Antibody variants against a DUF488 domain-containing protein

The target is a DUF488 domain-containing protein: MIYTSYFAKLKELEKHNIIPISICGKTPDWYKGLQYKKLAPKYGFFMEWKKNHDNDYYIERFKVEVLDVLDATTVIKELNYLVPNVNGKDIALICYEKPSDFCHRYLVAEWLNQNGFQCEEWRRK

The starting antibody Fv, its heavy (HC) and light (LC) chains each numbered sequentially: VH: EVQLVQSGAEVKKPGSSVKVSCKASGGTFRSSAISWVRQAPGQGLEWMGVIIVRRGRTDYAQKFQGRVTITADESTSTAYMELSSLRSEDTAVYYCARKKRGERFAYIVYWGQGTLVTVSS VL: NFMLTQPHSVSESPGKTVTISCTRSSGTIDNYGVQWYQQRPGSAPTTVIYRNDKRPSGVPDRFSGSIDSSSNSASLTISGLKTEDEADYYCQSGDLLKNIIVFGGGTKLTVL

Predicted structure:
Amino acid sequence: MIYTSYFAKLKELEKHNIIPISICGKTPDWYKGLQYKKLAPKYGFFMEWKKNHDNDYYIERFKVEVLDVLDATTVIKELNYLVPNVNGKDIALICYEKPSDFCHRYLVAEWLNQNGFQCEEWRRK
Amino acid sequence: EVQLVQSGAEVKKPGSSVKVSCKASGGTFRSSAISWVRQAPGQGLEWMGVIIVRRGRTDYAQKFQGRVTITADESTSTAYMELSSLRSEDTAVYYCARKKRGERFAYIVYWGQGTLVTVSS
Amino acid sequence: NFMLTQPHSVSESPGKTVTISCTRSSGTIDNYGVQWYQQRPGSAPTTVIYRNDKRPSGVPDRFSGSIDSSSNSASLTISGLKTEDEADYYCQSGDLLKNIIVFGGGTKLTVL
Repeated sequence: MIYTSYFAKLKELEKHNIIPISICGKTPDWYKGLQYKKLAPKYGFFMEWKKNHDNDYYIERFKVEVLDVLDATTVIKELNYLVPNVNGKDIALICYEKPSDFCHRYLVAEWLNQNGFQCEEWRRK
Repeated sequence: EVQLVQSGAEVKKPGSSVKVSCKASGGTFRSSAISWVRQAPGQGLEWMGVIIVRRGRTDYAQKFQGRVTITADESTSTAYMELSSLRSEDTAVYYCARKKRGERFAYIVYWGQGTLVTVSS
Repeated sequence: NFMLTQPHSVSESPGKTVTISCTRSSGTIDNYGVQWYQQRPGSAPTTVIYRNDKRPSGVPDRFSGSIDSSSNSASLTISGLKTEDEADYYCQSGDLLKNIIVFGGGTKLTVL
């Protein structure tokens, strides 16, 4: 199973045997876990988004510059390669908790689902 | 305070076109997106398309592709929807709708009063 | 490419609580989220909930929204029903990456 989550949930993810993989361009200095930067936003449009606060702009740029240049099957194979003992392990694609409740992890989740890979936000059970 | 005021009701013949206006006040028009939604008598809401004003970008529902044109004029803070090749099935109330500032265009919070377009012979 | 299914009608007494469901046929309802619109007869729609559970300014807190991921559905809950709540209610969703919007078929709420 592939989940999305955020850094504040790392202890809960570990408790439930879910392997975190950061999809951020930069991680917190204390984070020593796995990273997959091909799914991170590009610096240029991220900095423009911080100025214009336009989520439609961000979504368009993330689609064109990040998702459209990737193959979802290849991305899944690369993510599985990062995970030790890959056979059937659950993973979580994580980013920062943002004040605006908007985050690129939801764009990645929708992209994976559109390509036949189930992905949803992890919720405490 | 955001307000959307639409042009008045219109009666059109089949085969003609109609252009409905939507004047926005309050907020920043350039940073907005304006969707158009119609409602036939006794029927539900149907999305027609959107213009994202800053970029001049339009996206249309597949059903209306080729017949609908959505535009915006920043100098007058007005969006327009033009529907061509009108048929009796296009008789409806047409609404403009505006997103929450900063959100995706689909997070509609503001609605115009509606414009009745009647297509009859 | 997906549909939103709502009950055709619901009814409940003044002062009680009603819940209106909205089920998404394909794709995950969580990713995009759901908006809710109220339309009284002869009037334009007004937004009562956006992005699952957020109320625009002026909407009373007796209106609430929620998501159930397991059933791929959203709910609009109206507590303390008033006769003025009698209206049609529409849910709406979309896809973040496809520039499409889909409305549910609408639910007529009768307050008896």

All structures and binding effects described here are computed, not measured.

Mutating HC lysine 99 to asparagine is predicted to render the antibody less potent than the starting design, our first reference. The lysine forms a salt bridge with target Asp56, which a short, neutral amide cannot replace, and the variant has no reliable placement on the target.

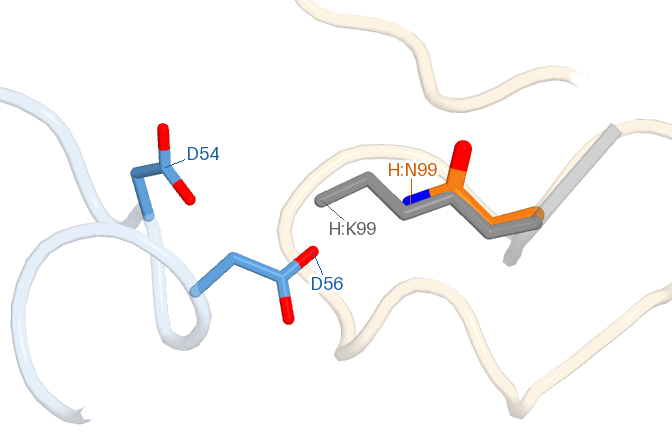
HC lysine 99 to asparagine near target Asp54 and Asp56, with the old side chain gray, the new one orange and target residues blue. Dashes in these pictures mark polar contacts in a single prediction; the discussion ignores those that don't recur across predictions.

Swapping LC aspartate 95 to leucine is expected to leave a far stronger binder, which becomes the reference. The aspartate presses its negative charge against target Glu110. Leucine keeps that contact without the charge, so relief of repulsion is the likely explanation.

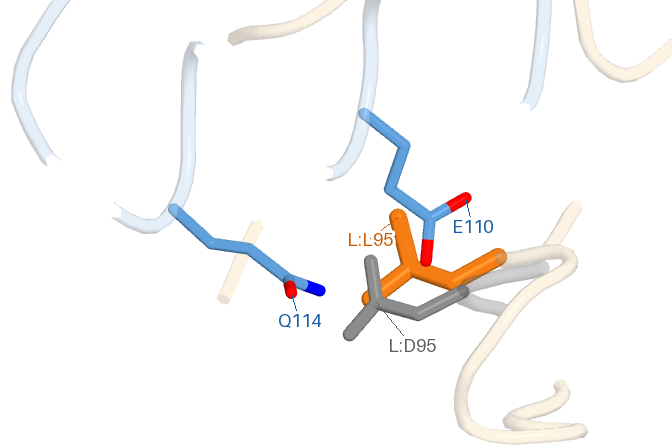
LC aspartate 95 to leucine beside target Glu110 and Gln114.

The combination of HC arginine 55 to tryptophan, LC aspartate 30 to tyrosine and LC tyrosine 32 to arginine is modelled as sharply affinity-lowering and is dropped. In the reference, these positions respectively lie against target Tyr57, form a salt bridge with Arg123 and graze Glu110. The variant gives no dependable complex, and no single mutation can be blamed.

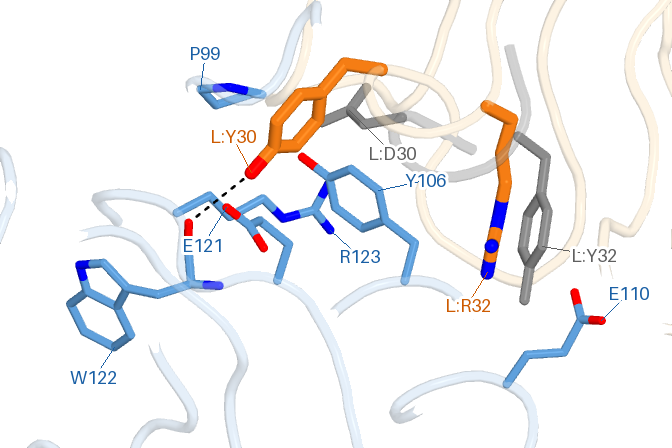
LC aspartate 30 to tyrosine and tyrosine 32 to arginine near target Glu110 and Arg123.

The LC aspartate 30 to glutamate variant is predicted to bind about as well as the reference, which stands. The longer acid loses the salt bridge and only brushes target Pro99 and Arg123. The antibody also shifts, giving up some HC packing but gaining a possibly compensating backbone hydrogen bond from HC Phe105 to target Asp56.

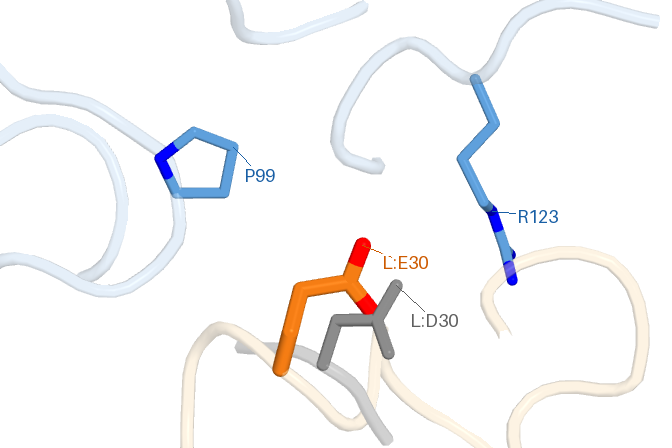
LC aspartate 30 to glutamate with target Pro99 and Arg123.

Together, HC arginine 55 to isoleucine, HC glycine 102 to arginine and LC leucine 97 to isoleucine leave predicted potency about equal and are not kept. HC position 55 trades target Tyr57 for Glu60, while HC Arg101 takes over the backbone hydrogen bond to target Asn55 from position 102. LC Ile97 still nestles against target Leu67, Leu107 and Trp111, as suits a conservative hydrophobic exchange.

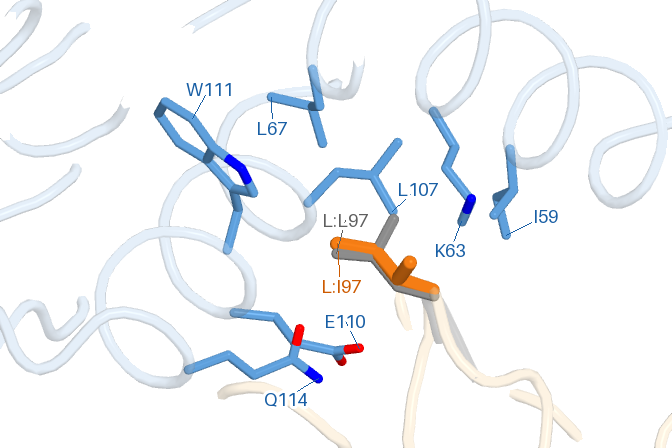
LC leucine 97 to isoleucine among target Lys63, Leu67, Leu107, Glu110 and Trp111.

Swapping LC leucine 96 to lysine is expected to leave a far weaker binder, so the leucine stays. It rests on target Leu107 while its backbone hydrogen-bonds to Glu110. The variant cannot be placed with any certainty, plausibly because a charge is costly against this hydrophobic surface, even with an acid nearby.

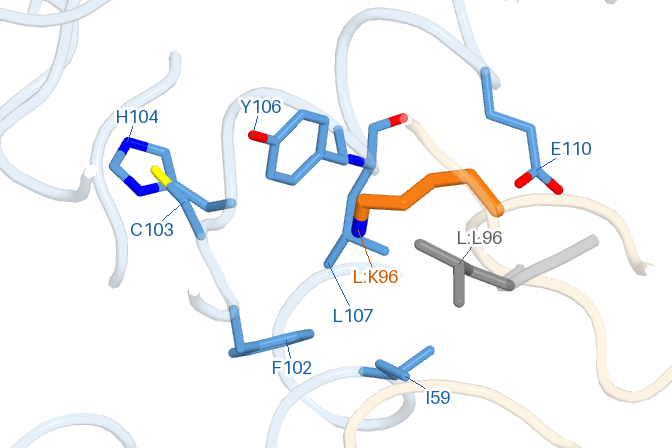
LC leucine 96 to lysine, laid onto the reference pose, near target Ile59, Leu107 and Glu110.

Pairing HC glutamate 103 to lysine with LC leucine 97 to glycine is computed to be strongly affinity-lowering and is discarded. No convincing binding mode emerges. HC Glu103 only skims target Asn55, whereas LC Leu97 covers target Leu67, Leu107 and Trp111. Losing the leucine is the likelier cause, though this step does not isolate it.

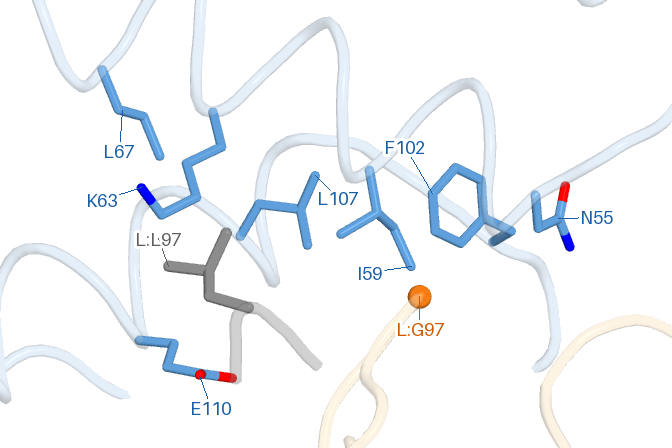
LC leucine 97 to glycine, laid onto the reference pose, near target Leu67, Leu107 and Glu110.

With HC arginine 55 to tryptophan and LC lysine 98 to histidine, the antibody is predicted to bind less tightly than the reference, which is retained. The arginine's contact with target Tyr57 disappears, and the bulky indole finds no lasting partner. That may matter more than the LC mutation, where old and new residues alike only graze target Glu110 and Gln114.

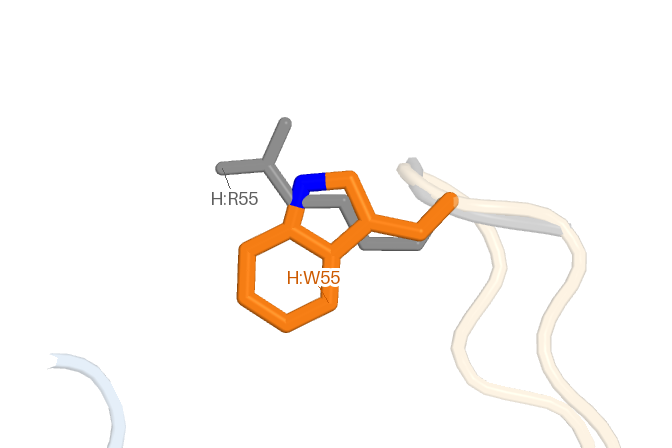
HC arginine 55 to tryptophan, with the old binder laid onto the new pose and no target residue close enough to draw.

Combining HC arginine 104 to valine, LC threonine 28 to aspartate and LC asparagine 99 to glutamine is predicted to render the antibody less potent, and none is kept. LC Asp28 gains a salt bridge to target Arg123 while LC Asp30 loses its own, suggesting little net benefit. HC position 104 exchanges target Tyr106 for His53, and LC Gln99 hardly reaches target Asp56 and Ile59.

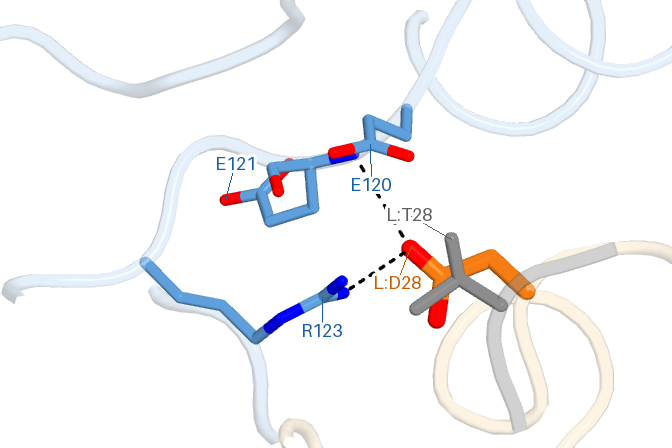
LC threonine 28 to aspartate with target Glu120, Glu121 and Arg123.

Swapping HC arginine 104 to proline is expected to leave a roughly equal binder, so the reference holds. The antibody shifts, and proline lies against target Asn55 and Ile59 instead of Tyr106, while the HC Phe105 backbone hydrogen-bonds to target Asp56. The arginine appears replaceable.

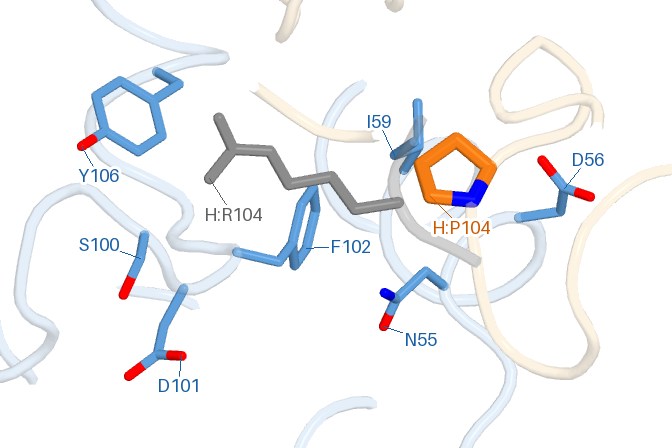
HC arginine 104 to proline near target Asn55, Asp56, Ile59 and Tyr106.

LC leucine 95 to arginine is modelled as affinity-lowering and is rejected. A positive charge beside target Glu110 looks attractive, but the arginine forms no salt bridge and makes only glancing contact with Glu110 and Gln114. Leucine's packing seems to be worth more.

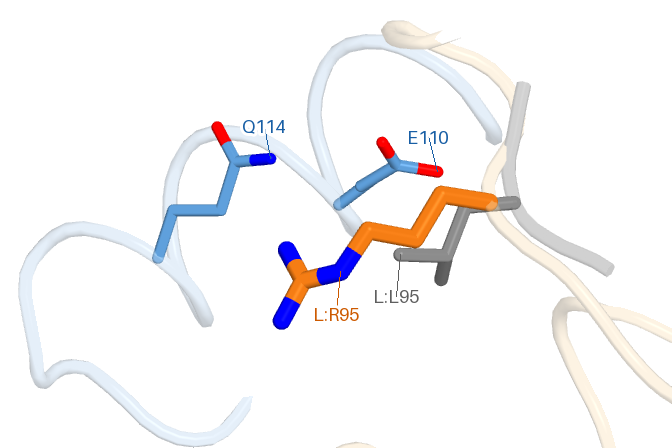
LC leucine 95 to arginine beside target Glu110 and Gln114.

The variant carrying HC arginine 55 to phenylalanine and LC asparagine 99 to arginine is predicted to bind more tightly and becomes the reference. The phenyl ring lies against both target Tyr57 and Glu60, and HC Arg54 joins it on Tyr57. LC position 99, previously without a stable partner, now forms salt bridges with target Asp56 and Glu60 and leans on Ile59. Either mutation could account for the gain.

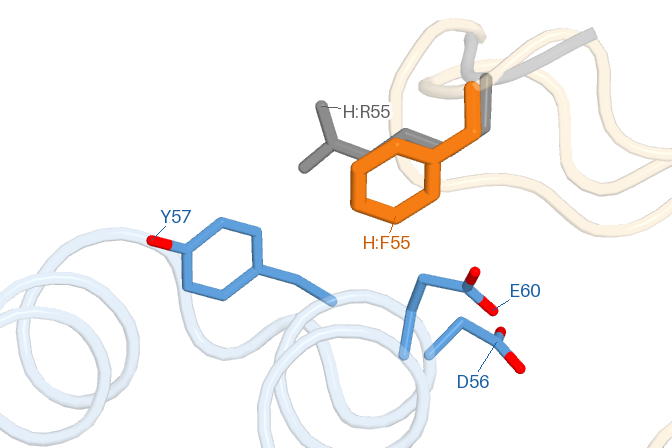
HC arginine 55 to phenylalanine with target Asp56, Tyr57 and Glu60.

Together, HC arginine 104 to glycine, LC aspartate 30 to glutamate and LC asparagine 31 to tyrosine raise predicted potency, and all are carried forward. Glycine replaces an arginine that by now scarcely meets the target, and perhaps lets the loop settle, since HC Gly102 and Phe105 gain backbone hydrogen bonds to target Asn55 and Asp56. LC Glu30 keeps the bridge to target Arg123, though LC Arg99 loses its bridge to Asp56. LC Tyr31 stays on target Tyr106, extends over Ala109 and Glu120, and hydrogen-bonds to Thr4 and the Glu121 backbone.

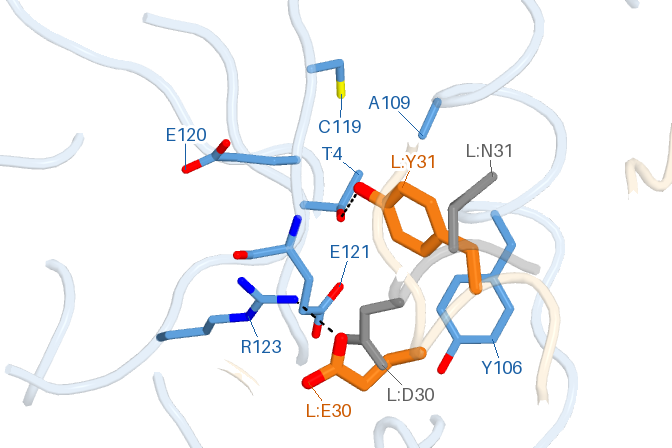
LC asparagine 31 to tyrosine and aspartate 30 to glutamate near target Thr4, Tyr106, Glu121 and Arg123.

Swapping LC tyrosine 31 to tryptophan and LC leucine 96 to phenylalanine is expected to leave about as good a binder, and the reference is unchanged. LC Trp31 covers the same surface but drops the hydrogen bond to target Thr4, while LC Phe96 adds contact with target Phe102 and Tyr106. Losses elsewhere, including the bridge from LC Glu30 to target Arg123, may offset the extra packing.

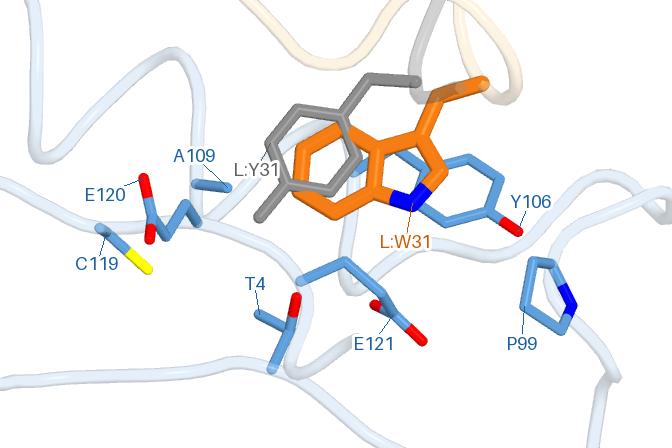
LC tyrosine 31 to tryptophan near target Thr4, Tyr106, Ala109 and Glu121.

Reverting LC tyrosine 31 to asparagine is computed to be affinity-enhancing and is kept. Asparagine hydrogen-bonds to the backbone of target Pro99 and still meets Tyr106 and Glu121, while LC Thr28 settles against Glu121. The earlier gain therefore probably comes from HC Gly104, LC Glu30 or both, rather than from the tyrosine, despite its broad contact.

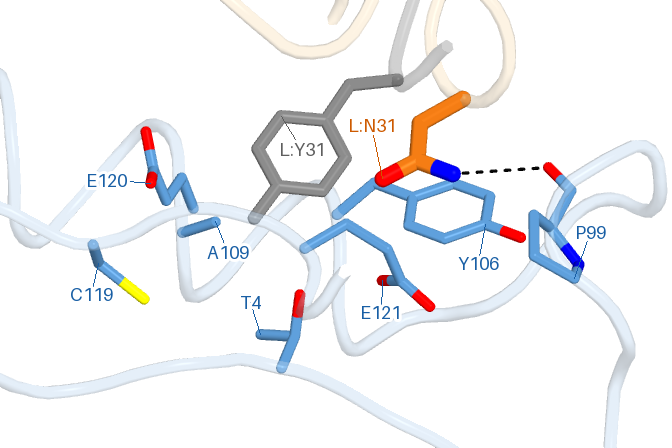
LC tyrosine 31 to asparagine near target Pro99, Tyr106 and Glu121.

This is the best design overall, predicted to bind far better than the start. It carries the new residues HC Phe55 and Gly104 and LC Glu30, Leu95 and Arg99: VH: EVQLVQSGAEVKKPGSSVKVSCKASGGTFRSSAISWVRQAPGQGLEWMGVIIVRFGRTDYAQKFQGRVTITADESTSTAYMELSSLRSEDTAVYYCARKKRGEGFAYIVYWGQGTLVTVSS VL: NFMLTQPHSVSESPGKTVTISCTRSSGTIENYGVQWYQQRPGSAPTTVIYRNDKRPSGVPDRFSGSIDSSSNSASLTISGLKTEDEADYYCQSGLLLKRIIVFGGGTKLTVL

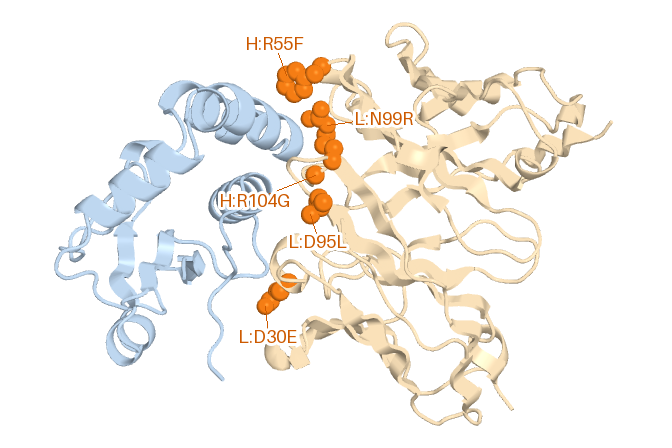
The final complex, with the target pale blue, the antibody pale orange and side chains that differ from the start as orange spheres.

Against this target, the predictions favor hydrophobic side chains at LC positions 95 to 97, lying along the target helix that bears Leu107, Glu110 and Trp111, with the antibody backbone hydrogen-bonding to Glu110. Leucine suits all three, though phenylalanine at 96 and isoleucine at 97 appear tolerated in combinations. They also favor positive charges facing target Asp54, Asp56 and Glu60, most clearly HC Lys99, joined by HC Arg54, HC Arg57 and LC Arg99. Asparagine is preferred to tyrosine at LC 31, while the case for phenylalanine at HC 55 and glycine at HC 104 rests on combined steps. The predictions argue against either charge at LC 95, lysine at LC 96 and losing the lysine at HC 99, and less directly against glycine at LC 97 and tryptophan at HC 55.